Researcher: A phenylalanine sits on a helix of this target, close to an arginine and a lysine. The protein is a bacterial UDP-glucose/GDP-mannose dehydrogenase C-terminal domain-containing protein, possibly just one domain of it, and the binder is a nanobody. Numbering runs sequentially along each chain, not by an antibody scheme.

Target: MEVLLLGLAYKKDVGDLRDSPAFDVARLLAERGAVIAYHDPFVPSAELNGARYRSTPLTAAALRRSDCVVLLTNHSSVDYAFVLRKAPIIVDTRNQYGSLGRSSAKVVKL

Starting nanobody: QVQLVESGGGLAKPGGSLRLSCVATGTKISYYINGWYRQAPGKDRELVAEITDDGTIKYADSVKGRFTISRDDAKNAVYLQMSDLKSEDTAVYYCNIADDDNGRNDPDSDNYWGQGTRVTVSS

Structure prediction before any mutation:
């Protein structure tokens, strides 16, 4: 299972990783056999699960090849309508889609 | 709503240079594979150059070392620098953005084309 983490930063629109839950999410998913990638426009690279990762460009292909997208940080530069159109399943931890007045069978709210 | 507008075509002499530009509106080109294709009269459209989603660049064998594709995300534009032009480069050149280079017939798959810009290379 390939999981794309959308956002690593703790707060939207900044690159501060302190107290970010993304690292625990990445660890727990990897323990369950998931292959992890991330996209964060403010965090070009980061250490996840003891390995160095680079931010995956946010593209149609990256979204389509992911089994699941987990929205962890709702950075304002990301086109969330585009993500909704291309991703198979979105776990929305920020109520981004509810705030936009959008609902879809693809979106799992937490 | 998505539009691709090519420019920079025209008449060139053999050995000359042209720079093609393609400006997109209605989407971000960084979300897609970006490419330049060309079609000479009576021939099939062929790939000239492509930037894939991971940033890898591909060229047709016939243009390697002479043409350079580039992208400027701030201007939402893709470019083709053509050098050492030959008569065989005469064609209409098209800008393309797509989900992937294999052209899936998927309702959610995007594939957008510009109207083309003509390049003529003659003595």
């Amino acid at each position: 299972m390939e999981v794309l983490l959308l956002g690593l930063a703790y707060k939207k629109d900044v690159g501060d990783l302190r107290d970010s839950p993304a690292f625990d999410v990445a660890r727990l998913l990897a323990e369950r056999g998931a292959v992890i990638a991330y996209h964060d426009p403010f965090v070009p690279s980061a250490e996840l699960n003891g390995a160095r990762y680079r931010s995956t460009p946010l593209t149609a292909a990256a979204l389509r090849r992911s089994d699941c997208v987990v929205l962890l940080t709702n950075h304002s530069s990301v086109d969330y309508a585009f993500v909704l159109r291309k991703a198979p399943i979105i776990v929305d931890t920020r109520n981004q889609y509810g705030s936009l007045g959008r609902s879809s069978a693809k979106v799992v709210k937490l | 709503q998505v539009q691709l507008v090519e420019s920079g075509g025209g008449l060139a002499k053999p050995g000359g240079s042209l720079r093609l530009s393609c400006v997109a509106t209605g989407t971000k080109i960084s979300y897609y594979i970006n490419g330049w294709y060309r079609q000479a009269p009576g021939k099939d459209r062929e790939l000239v150059a492509e930037i894939t989603d991971d940033g890898t660049i591909k060229y047709a064998d016939s243009v390697k070392g002479r043409f350079t594709i580039s992208r400027d995300d701030a201007k939402n534009a893709v470019y083709l620098q053509m050098s050492d032009l030959k008569s065989e480069d005469t064609a209409v050149y098209y800008c393309n953005i797509a989900d992937d280079d294999n052209g899936r017939n998927d309702p959610d798959s995007d594939n957008y084309w510009g109207q083309g810009t003509r390049v003529t290379v003659s003595s």

Modeller: That phenylalanine is the target's F82, beside R85 and K86. All structures and binding effects here are computed, not measured in a laboratory. Each step makes one substitution in the template, the best design so far.

Researcher: What does D110→A do in the nanobody's CDR3?

Modeller: Computed binding goes down sharply. D110 forms salt bridges with the target's R85 and K86, and the alanine variant has no reliable pose. A methyl group cannot pair with those positive charges, which probably explains the loss.

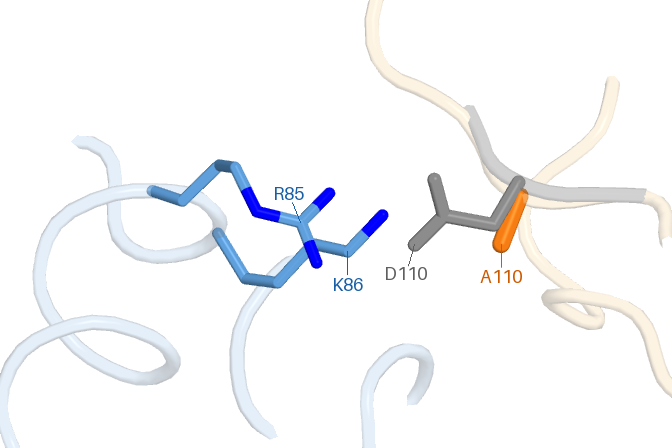
D110→A overlaid on the template's pose near R85 and K86, with the old side chain gray, the new one orange and target residues blue. These views use one predicted model apiece and draw its polar contacts as dashes; the text goes by what most predictions agree on, which may be fewer bonds.

Researcher: And Y31→R, in CDR1?

Modeller: It is predicted to bind far more weakly. Y31 lies against the target's L58, D79 and F82, and hydrogen-bonds to the backbones of A60 and D79. Arginine yields no dependable pose, perhaps because a flexible, charged chain replaces the ring poorly on this partly greasy patch.

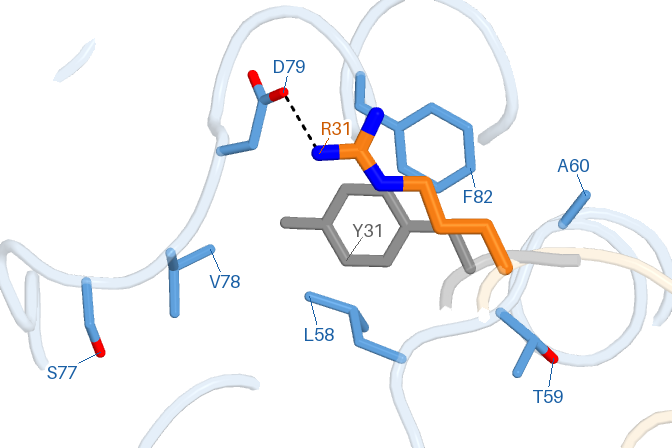
Y31→R with target residues including L58, A60, D79 and F82.

Researcher: What about D110→E, which keeps the charge?

Modeller: The calculation strongly disfavors it and cannot place the nanobody with confidence. Glutamate reaches one carbon farther, so the bridges to the target's R85 and K86 seem to need aspartate's geometry as well as its charge.

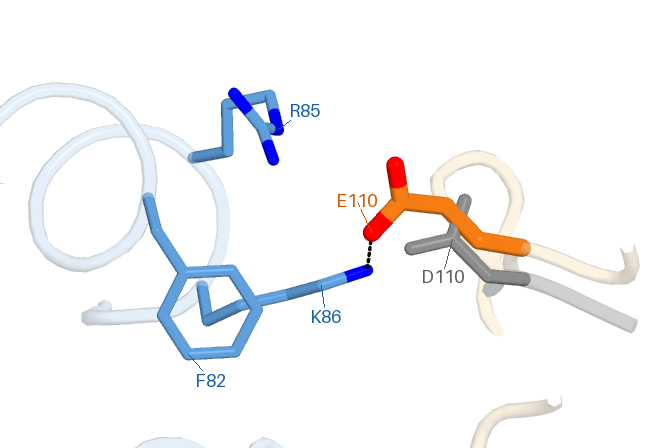
D110→E near the target's F82, R85 and K86.

Researcher: How does D99→Y fare in CDR3?

Modeller: It is expected to be a much weaker binder. D99 rests on the target's A60 and R64 and pairs its charge with R64 and K86. With tyrosine the pose is uncertain, plausibly because a bulky, neutral ring cannot maintain those salt bridges.

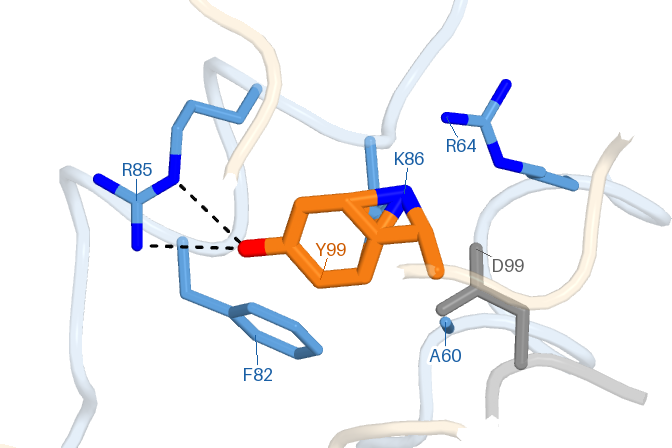
D99→Y with target residues including A60, R64 and K86.

Researcher: And Y32→Q, in CDR1?

Modeller: That is predicted to diminish binding greatly. Y32 sits against the target's A60 and F82, whereas the glutamine variant finds no convincing placement. An amide presumably covers that nonpolar surface less well than tyrosine does.

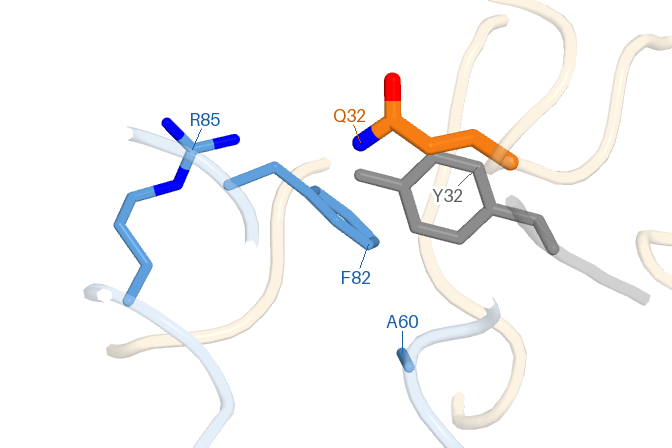
Y32→Q near the target's A60, F82 and R85.

Researcher: What happens with D53→S, in CDR2?

Modeller: Computed binding goes up, and this becomes the template. D53 leans on the target's T59 and forms a salt bridge with R65, while serine only grazes P57 and T59. Elsewhere, the nanobody's D100 gains packing against T59 and hydrogen bonds to T59 and the A61 backbone. Y31 loses its backbone bond to A60, Y32 leaves A60, and D99 stops packing against R64. I infer that serine lets the nanobody settle differently, and that D100's new contacts outweigh the losses.

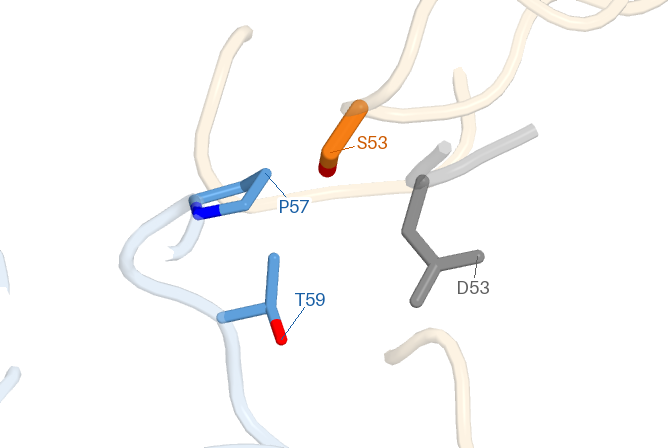
D53→S near the target's P57 and T59, with the old binder overlaid on the new pose.

Researcher: With S53 in place, what does K28→I do in CDR1?

Modeller: It is predicted to bind more tightly, so the template now carries both S53 and I28. The lysine rests against the target's S77, and isoleucine merely brushes S77 and D79. These contacts do not explain the gain, though a branched side chain might steady the loop.

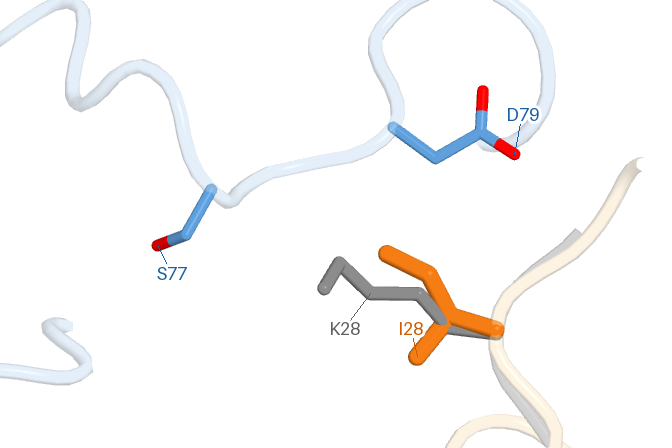
K28→I beside the target's S77 and D79.

Researcher: And D101→V, in CDR3?

Modeller: Computed binding drops steeply. In this template, D101 nestles against the target's A60, A61 and R64 and forms a salt bridge with R64. Valine is similar in size but uncharged, and its pose is unreliable, which suggests that filling the space is not enough.

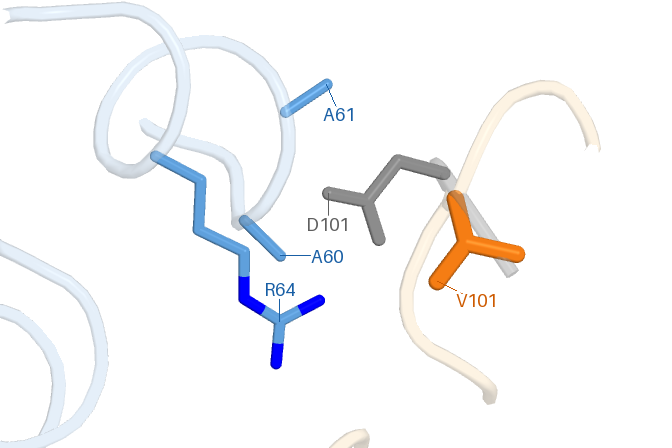
D101→V overlaid on the template's pose near the target's A60, A61 and R64.

Researcher: What about D101→P?

Modeller: Proline is heavily disfavored by the calculation, with no trustworthy pose. Like valine, it removes the charge facing the target's R64, and it may also constrain the loop awkwardly.

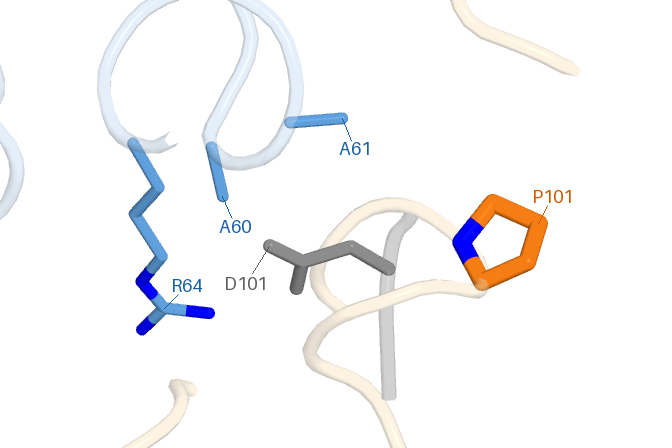
D101→P overlaid on the template's pose beside the target's A60, A61 and R64.

Researcher: How does Y31→R fare on the current template?

Modeller: Again it is expected to be a far weaker binder, and its placement is unresolved. Even without the bond to A60, Y31 covers the target's L58, D79 and F82 and hydrogen-bonds to the D79 backbone. Arginine could in principle pair with D79, but that apparently cannot replace the ring's packing.

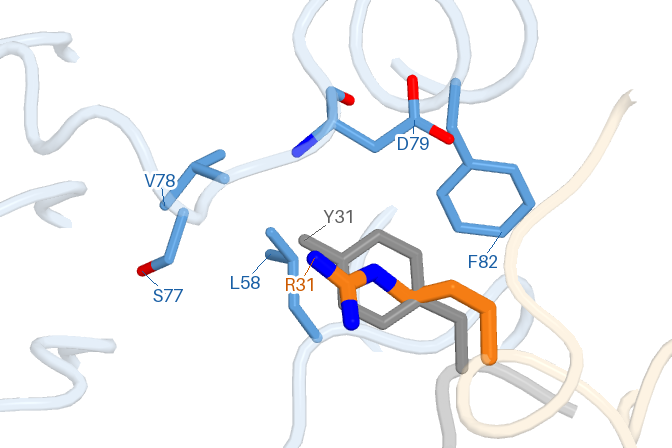
Y31→R among target residues including L58, D79 and F82.

Researcher: And D100→S, in CDR3?

Modeller: It is predicted to diminish binding substantially. Serine keeps the hydrogen bond to the target's A61 backbone, but loses the bond to T59 and the packing against T59 and A61. It is probably too short to do all that aspartate does.

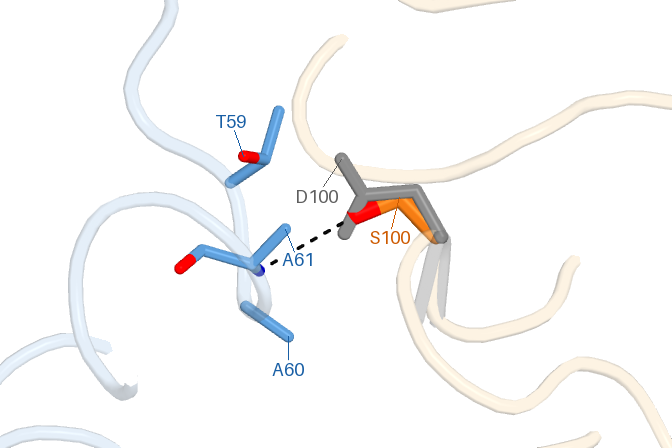
D100→S near the target's T59, A60 and A61.

Researcher: What does S109→G do, farther along CDR3?

Modeller: Computed binding stays about level, and the template keeps serine. S109 only skims the target's R64 and K86, and glycine skims just R64, so there seems little to lose.

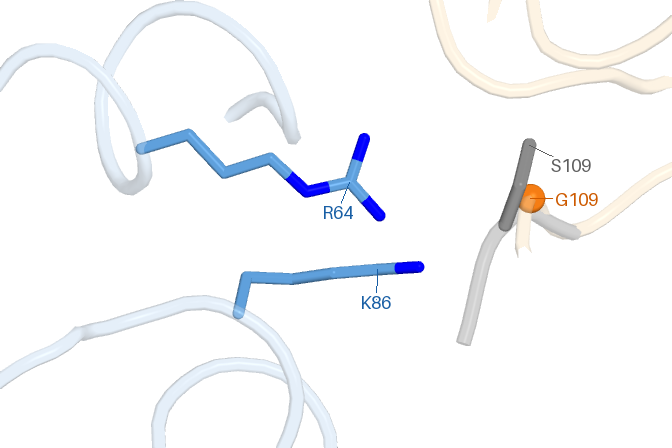
S109→G near the target's R64 and K86.

Researcher: What about a larger ring in CDR1, with Y32→W?

Modeller: That variant is predicted to bind much more weakly. Y32 now packs against the target's F82 alone, and tryptophan leaves the pose in doubt. Its larger ring may not fit there, and it lacks tyrosine's hydroxyl.

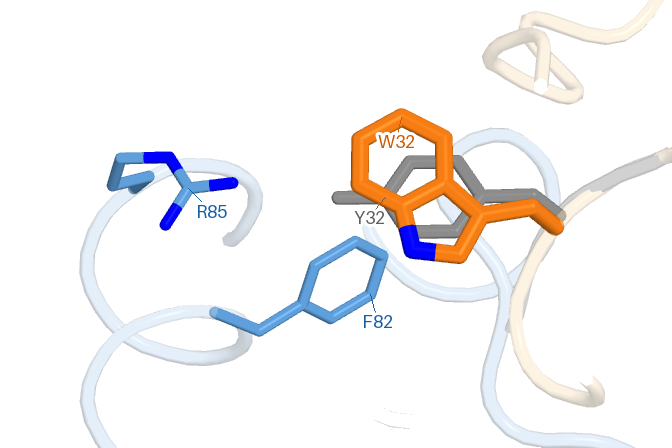
Y32→W overlaid on the template's pose near the target's F82 and R85.

Researcher: And G103→A, in CDR3?

Modeller: Computed binding falls a long way. Neither residue makes lasting contact with the target, yet the nanobody's D100 loses its packing on T59 and its hydrogen bonds to T59 and the A61 backbone. Glycine allows backbone angles that alanine resists, so it may permit the loop shape that positions D100.

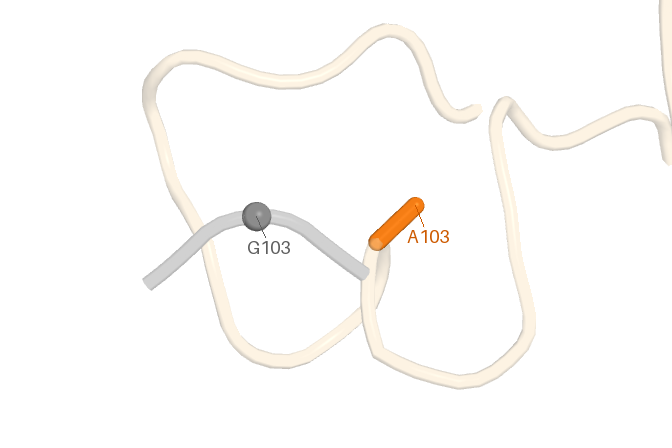
G103→A with the old binder overlaid on the new pose and no target residue close enough to draw.

Researcher: What happens with Y32→F?

Modeller: The calculation disfavors it strongly and gives no secure pose. Phenylalanine keeps a ring that could meet the target's F82 and lacks only the hydroxyl. That group therefore seems to matter, although Y32's contacts do not show why.

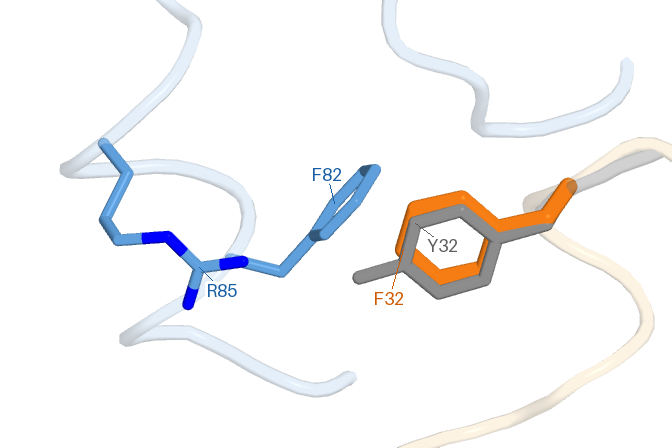
Y32→F overlaid on the template's pose beside the target's F82 and R85.

Researcher: And S53→A, in CDR2?

Modeller: It is expected to be a much weaker binder. Alanine grazes the target's P57 and T59 just as serine does, but the nanobody's D100 loses its hold on T59 and its bond to the A61 backbone. Those contacts are also absent with aspartate at 53, so smallness alone seems insufficient, and serine's hydroxyl may support the arrangement indirectly.

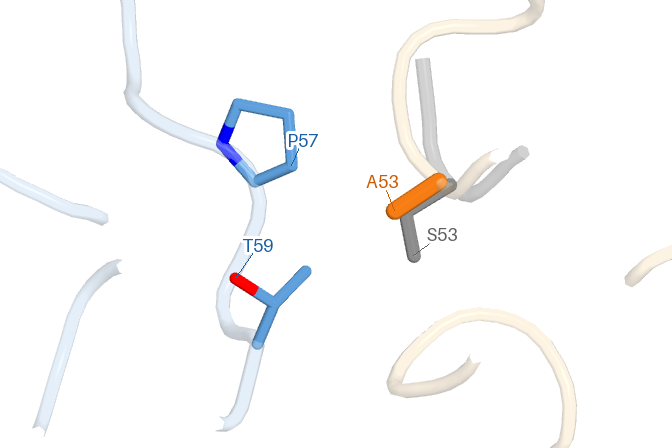
S53→A near the target's P57 and T59.

Researcher: How does S109→Y fare?

Modeller: Predicted binding is essentially unchanged, so serine stays. Despite its size, tyrosine makes the same glancing contact with the target's R64 and K86. Together with the glycine result, that suggests a tolerant position at the interface's edge.

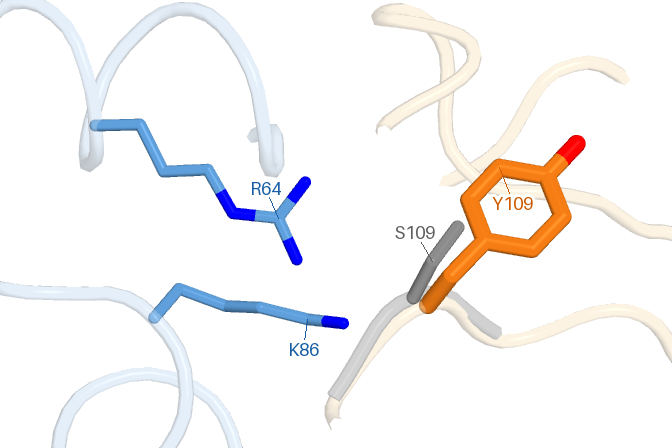
S109→Y beside the target's R64 and K86.

Researcher: And D101→Q?

Modeller: Computed binding goes down markedly, and the pose is uncertain. Glutamine can hydrogen-bond but cannot form a salt bridge with the target's R64. Valine, proline and glutamine all lack the negative charge, making its loss the simplest shared explanation.

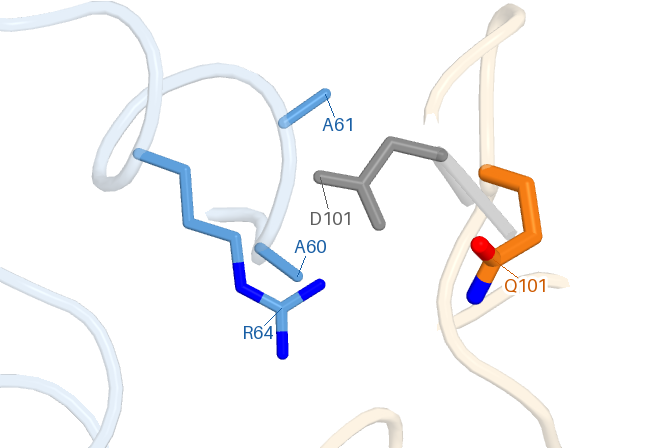
D101→Q overlaid on the template's pose near the target's A60, A61 and R64.

Researcher: What about D99→Q?

Modeller: It is predicted to bind far more weakly, with no reliable placement. D99 touches the target's A60 and bridges to R64 and K86. Glutamine is slimmer than tyrosine but also neutral, which points to the missing charge in both cases.

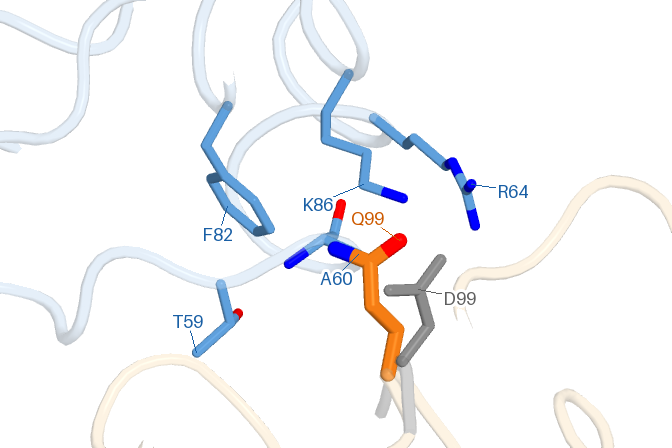
D99→Q with target residues including A60, R64 and K86.

Researcher: Which design comes out best overall?

Modeller: The one carrying D53→S and K28→I. It is predicted to bind far more tightly than the starting nanobody, and its interface is modelled with confidence.

Final nanobody: QVQLVESGGGLAKPGGSLRLSCVATGTIISYYINGWYRQAPGKDRELVAEITSDGTIKYADSVKGRFTISRDDAKNAVYLQMSDLKSEDTAVYYCNIADDDNGRNDPDSDNYWGQGTRVTVSS

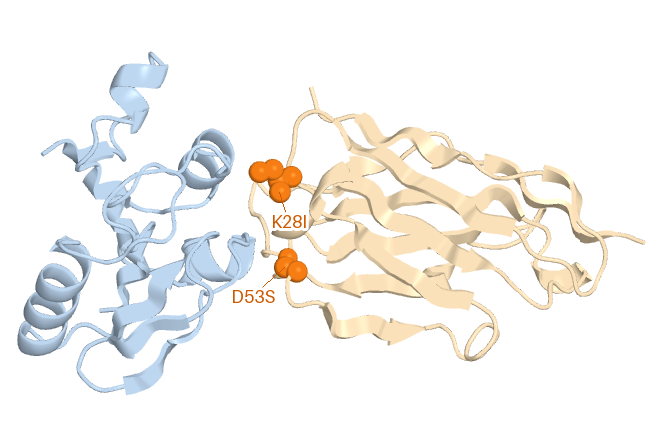
The whole final complex, with the target pale blue, the nanobody pale orange and the side chains changed by K28→I and D53→S as orange spheres.

Researcher: So what does this target want from a binder?

Modeller: The predictions favor CDR3 aspartates facing the target's positive charges: D99 for R64 and K86, D101 for R64, and D110 for R85 and K86. The nanobody's D106 also bridges to R64, and its D108 makes a backbone hydrogen bond with K86, though neither is varied here. D100 engages the target's T59 and A61, apparently helped by S53 and G103. In CDR1, the calculation favors tyrosines at 31 and 32 against the target's F82, and isoleucine over lysine at 28.

The predictions argue against neutralizing the aspartates at 99, 100, 101 or 110, or replacing either tyrosine. Position 109 accepts small or large side chains, but elsewhere even modest substitutions, such as D110→E, Y32→F, S53→A and G103→A, carry a large computed cost.